The target is a nuclear transport factor 2 family protein from Thermotogota.

Target sequence: MQEKEQEGDRRSEHRETVKRFVDAFDRQDWDKARECLSRDFWAVWPQTRERFSRDDFIAMNAAYPGRWRLRLRRYEETPEGAVSVVHVTSEAGGAGHYATTFYRFEGDAIRSIEEYWSAEEPAPEWREPFASPIE

Starting binder sequence: ETMEELVRRLFEEFARFEGYPSYREYAKVMADPEYFEDFVRSVAIVFAKLEGIPLEEVTDDELDEIREHLRELVAEMLQ

All structures and binding outcomes described here are computed predictions, and none has been measured.

## Variant 1

In the starting binder, F39 rests against target P65. What does F to L at position 39 do?

The variant is predicted to bind worse. L39 only grazes the proline, and binder Y20 and Y35 also lose contacts. An aromatic face probably covers the proline ring better than a shorter, branched side chain can.

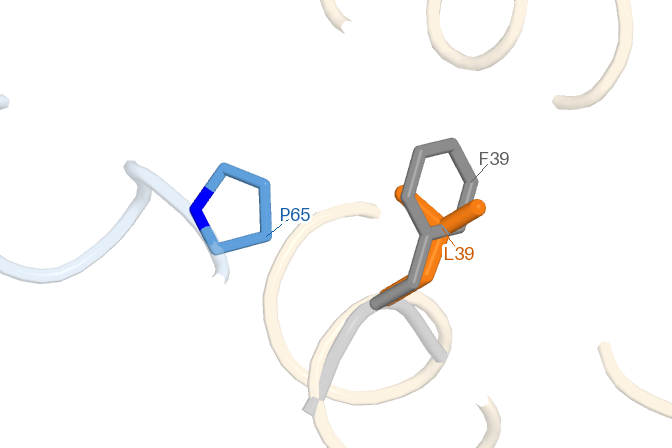
F to L at position 39 beside target P65, with the old side chain gray, the new one orange and the target blue. Each close-up shows one of several predicted models, with close polar atoms joined by dashes; the text counts only contacts that most of the models share.

## Variant 2

Binder Y20, in a loop, touches target G94 and hydrogen-bonds to the backbone of A92 and G94. How does Y to F at position 20 fare?

It ranks about level, so tyrosine stays. F20 lies against target A92, G93 and G94, which may offset the lost hydrogen bonds. Elsewhere, binder E18 gains a hydrogen bond to target S90, and binder E34 loses its salt bridge.

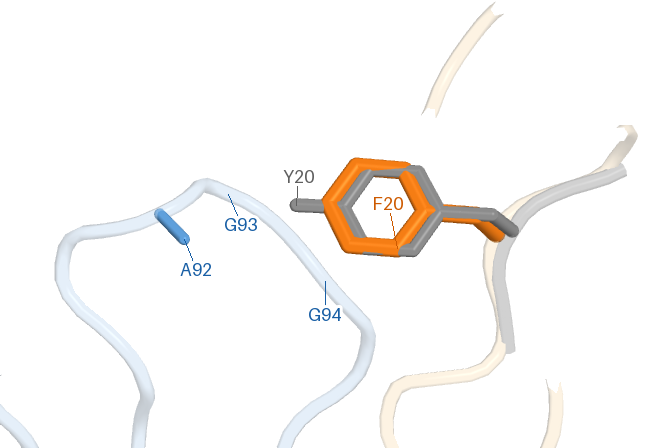
Y to F at position 20, with target A92, G93 and G94.

## Variant 3

Binder D38, on helix 3, sits against target P65 and G66. What follows from D to H at position 38?

The calculation has no clear preference, and the mutation is not kept. H38 retains only the G66 contact, suggesting that aspartate's charge contributes little here.

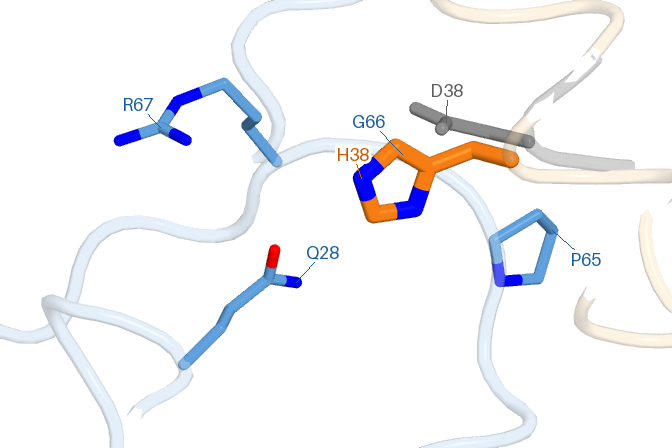
D to H at position 38, with target P65, G66 and R67.

## Variant 4

Binder E34 forms a salt bridge with target R67. Where does E to Y at position 34 rank?

It ranks lower. Y34 touches R67 and hydrogen-bonds to it, but the charge pairing is gone, and binder Y35 and F39 lose their packing against target P65. Either loss could be responsible.

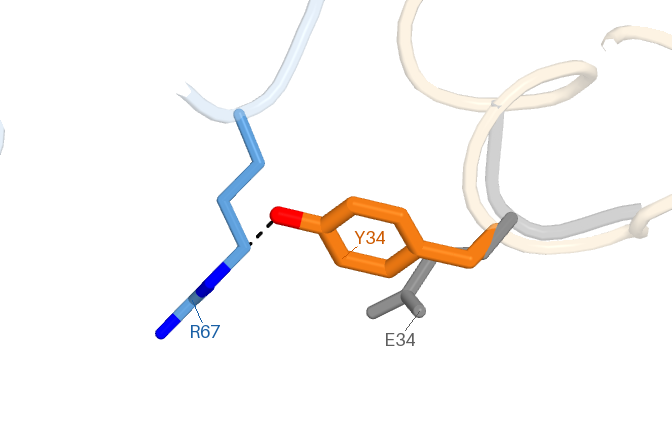
E to Y at position 34, with target R67.

## Variant 5

What if the same binder glutamate, paired with target R67, changes charge through E to R at position 34?

The calculation disfavors this mutation. R34 hardly reaches R67, and although new contacts appear elsewhere, binder Y35 and D38 come away from target P65. Repulsion between the two arginines is a plausible cause.

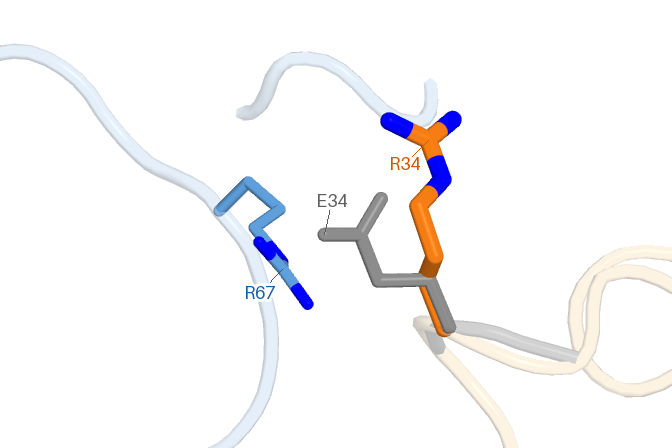
E to R at position 34, with target R67.

## Variant 6

Binder E18, on helix 1, meets target A95 through a hydrogen bond between their backbones. What is the effect of E to F at position 18?

The variant is predicted to bind more tightly and becomes the current lead. F18 keeps the backbone bond and adds packing against target P65 and S90. The ring seems to cover surface that glutamate leaves unused, outweighing contacts lost by binder Y20, D38 and R41.

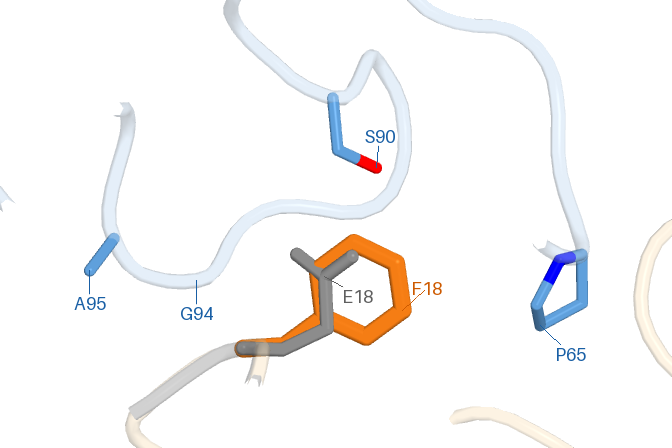
E to F at position 18, with target P65, S90 and A95.

## Variant 7

With F18 in place, binder F39 still leans on target P65. How does F to L at position 39 do in this setting?

It is inferior to the current lead by the score. Leucine again makes scant contact with P65, and binder Y35 loses its hold on target P65 and G66. A new salt bridge from binder D38 to target R67 apparently cannot compensate.

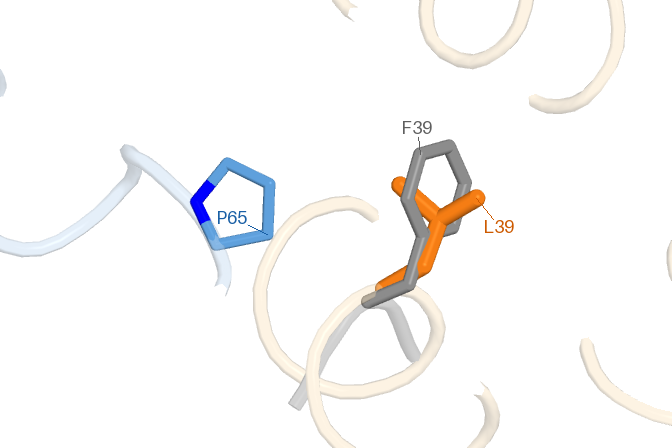
F to L at position 39, with target P65.

## Variant 8

Binder F18 touches target P65 and S90, while its backbone bonds to A95. What comes of F to L at position 18?

This variant is predicted to bind far more weakly. L18 still touches P65 but loses S90 and the backbone bond, and binder F14, Y20 and Y35 each shed packing. Leucine's branched shape may unsettle the surrounding interface, so being hydrophobic does not seem to suffice.

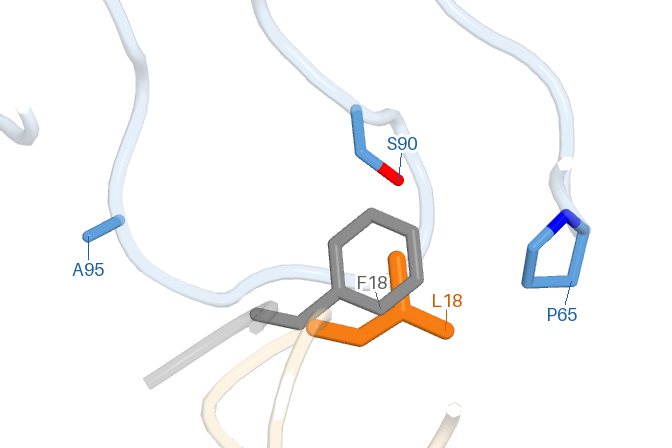
F to L at position 18, with target P65, S90 and A95.

## Variant 9

F to A at position 18 replaces the binder ring beside target P65 and S90 with a methyl group. How does it compare?

The variant ranks lower than the current lead. A18 preserves only the backbone bond to target A95. With no other contacts changing, the cost likely reflects the ring's own packing.

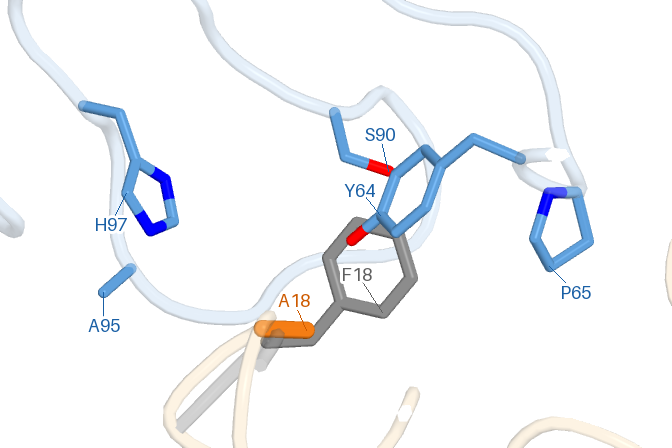
F to A at position 18, with target Y64, P65, S90, A95 and H97.

## Variant 10

Binder Y35, on helix 3, spans target P65, G66 and A92. What happens with Y to W at position 35?

The calculation strongly disfavors it. W35 touches target G66, E91 and A92 but leaves P65, as does binder F39. The larger ring system probably cannot sit where tyrosine does and disturbs the packing around the proline.

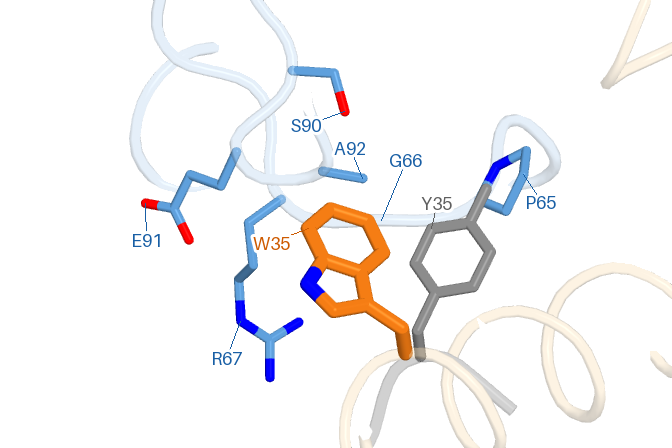
Y to W at position 35, with target P65, G66, E91 and A92.

## Variant 11

In the current lead, binder D38 touches only target G66. How does D to S at position 38 turn out?

It is superior by the score, and the current lead now carries both F18 and S38. Serine hydrogen-bonds to the backbone of G66. Glycine leaves its backbone accessible, and a short side chain ending in a hydroxyl appears well suited to reach it.

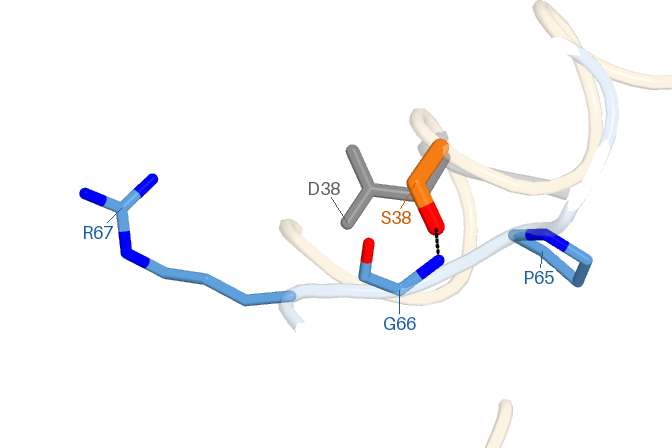
D to S at position 38, with target P65, G66 and R67.

## Variant 12

Binder I45 lies against A62 and A63 on a target helix. What does I to M at position 45 change?

Predicted binding is about the same, and isoleucine is retained. M45 touches both alanines, though binder S42 loses its packing against A63. A flexible hydrophobic chain seems to serve this patch about as well as a branched one.

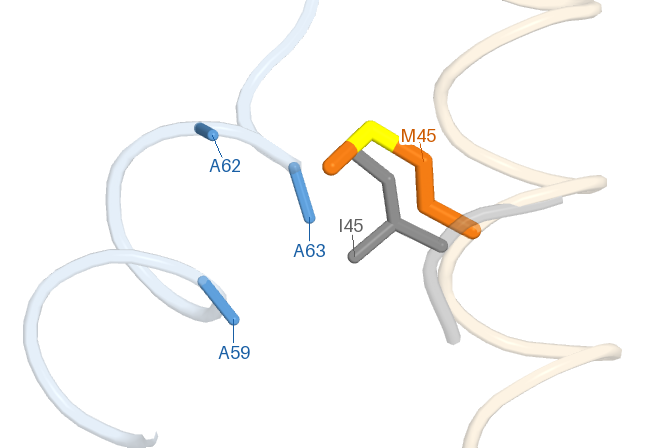
I to M at position 45, with target A59, A62 and A63.

## Variant 13

At the same contact with target A62 and A63, how does the binder respond to I to F at position 45?

It is predicted to bind worse. F45 reaches both alanines and costs binder S42 the same packing that methionine does, while binder R41 gains a hydrogen bond to the A62 backbone. These contacts do not explain the decline, though a rigid ring may fit awkwardly here.

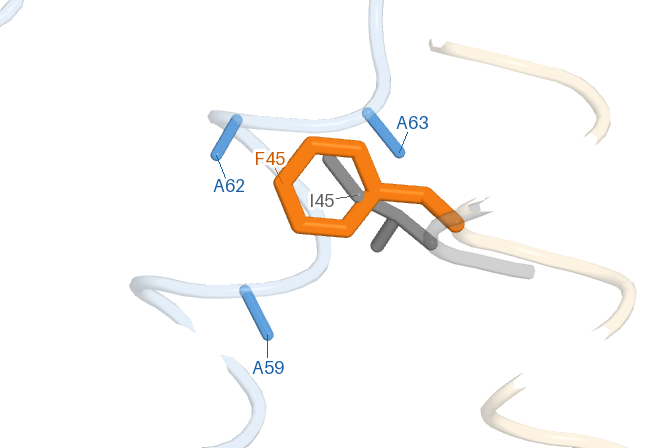
I to F at position 45, with target A59, A62 and A63.

## Variant 14

F to H at position 18 exchanges the binder ring touching target P65 and S90 for another aromatic ring. What results?

The variant ranks far lower. H18 holds the backbone bond to target A95 but loses both packing contacts. Alanine does likewise with a milder penalty, against an earlier lead, so placing histidine's polar nitrogens here without partners may carry an extra cost.

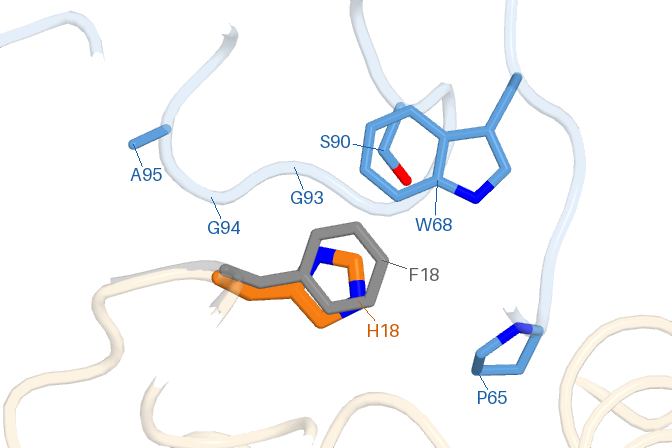
F to H at position 18, with target P65, W68, S90 and A95.

## Variant 15

The ring of binder F39 contacts target P65. How does adding a hydroxyl, through F to Y at position 39, affect the ranking?

The ranking hardly moves, and the current lead keeps F39. Y39 maintains the proline contact. Together with the leucine results, this suggests that the aromatic ring is what counts.

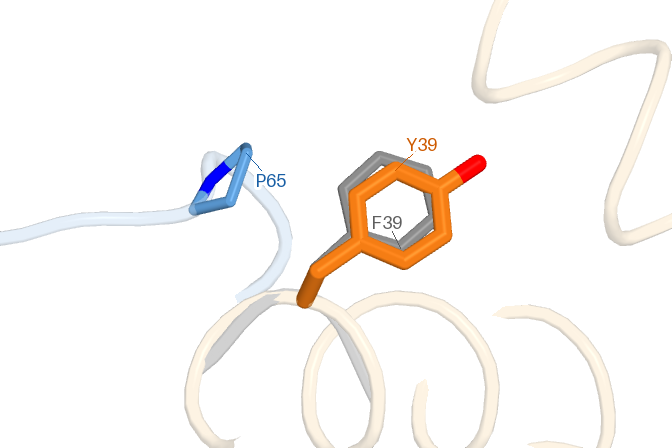
F to Y at position 39, with target P65.

## Variant 16

Binder Y35 still covers target P65, G66 and A92. What is the outcome of Y to A at position 35?

By the score, this variant is far inferior. A35 makes no lasting contact with the target, and binder F39 slips off P65 as well. Tyrosine likely both supplies its own packing and helps position that neighboring ring.

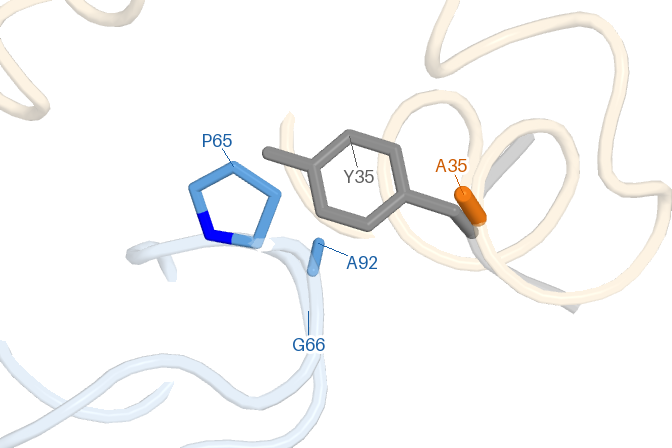
Y to A at position 35, with target P65, G66 and A92.

## Variant 17

Binder R41 hydrogen-bonds to the backbone of target A62 in the starting design, but has no consistent target partner in the current lead. What does R to K at position 41 do?

The calculation rates the two about equally, so arginine remains. K41 also finds no stable partner, which probably explains why swapping these positively charged residues matters little.

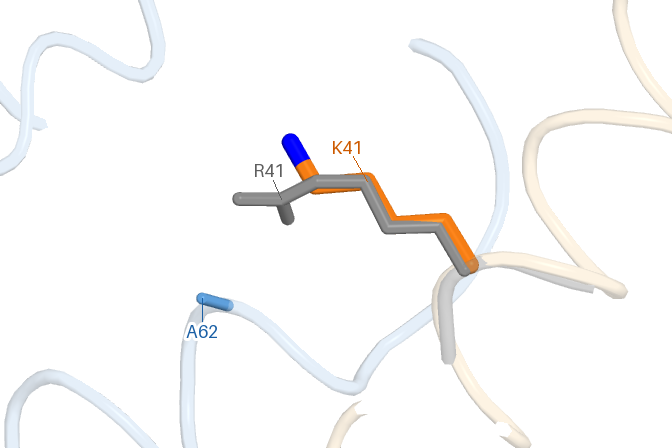
R to K at position 41, with target A62.

## Variant 18

Binder S38 hydrogen-bonds to the backbone of target G66. How does S to A at position 38 compare?

The variant is predicted to bind more weakly. A38 loses the bond and merely brushes target P65 and G66. Since alanine is also small, serine's advantage likely comes from its hydroxyl more than its size.

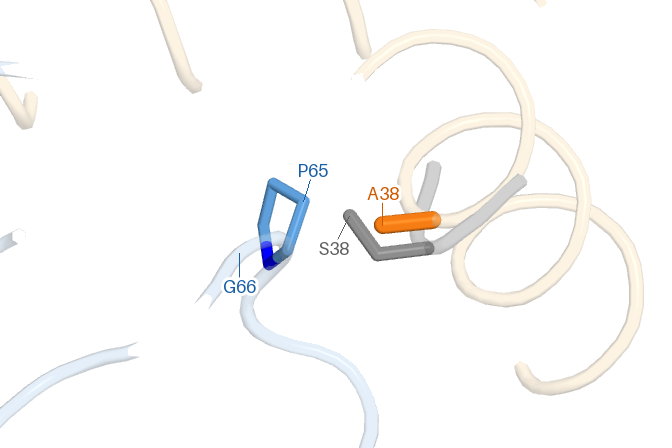
S to A at position 38, with target P65 and G66.

## The overall best design

The best design carries E to F at position 18 and D to S at position 38. It is predicted to bind far better than the starting binder, and its interface is modelled with confidence.

Final binder sequence: ETMEELVRRLFEEFARFFGYPSYREYAKVMADPEYFESFVRSVAIVFAKLEGIPLEEVTDDELDEIREHLRELVAEMLQ

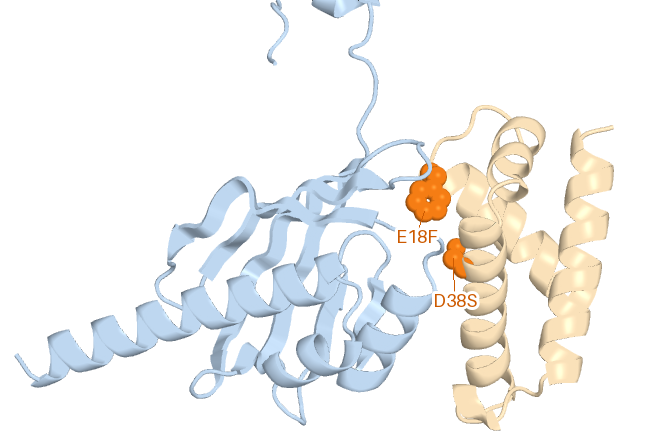
The whole final complex, with the target pale blue, the binder pale orange and the mutated side chains F18 and S38 as orange spheres.

## What this target wants from a binder

The predictions favor a cluster of aromatic rings around the target loop containing Y64, P65 and G66. Binder F14, F18, Y35 and F39 all touch P65, while binder F17 lies against target Y64 and H97. Among the residues tried, phenylalanine is preferred at position 18 and tyrosine at 35, and either serves at 39 or at loop position 20.

Around this cluster, the calculation favors serine at binder position 38 to bond with the target backbone, and isoleucine or methionine at 45 against target A62 and A63. Glutamate ranks above tyrosine and arginine at 34, although its salt bridge is not a steady feature of the final interface. Binder S42 bonds to the backbone of target A63, and binder K49 pairs with target D56, but like F14 and F17 they are never mutated, so their importance is untested.

The binder changes that the predictions most strongly disfavor are leucine or histidine at 18 and tryptophan or alanine at 35. They also argue against alanine at 18 or 38, leucine at 39 and phenylalanine at 45.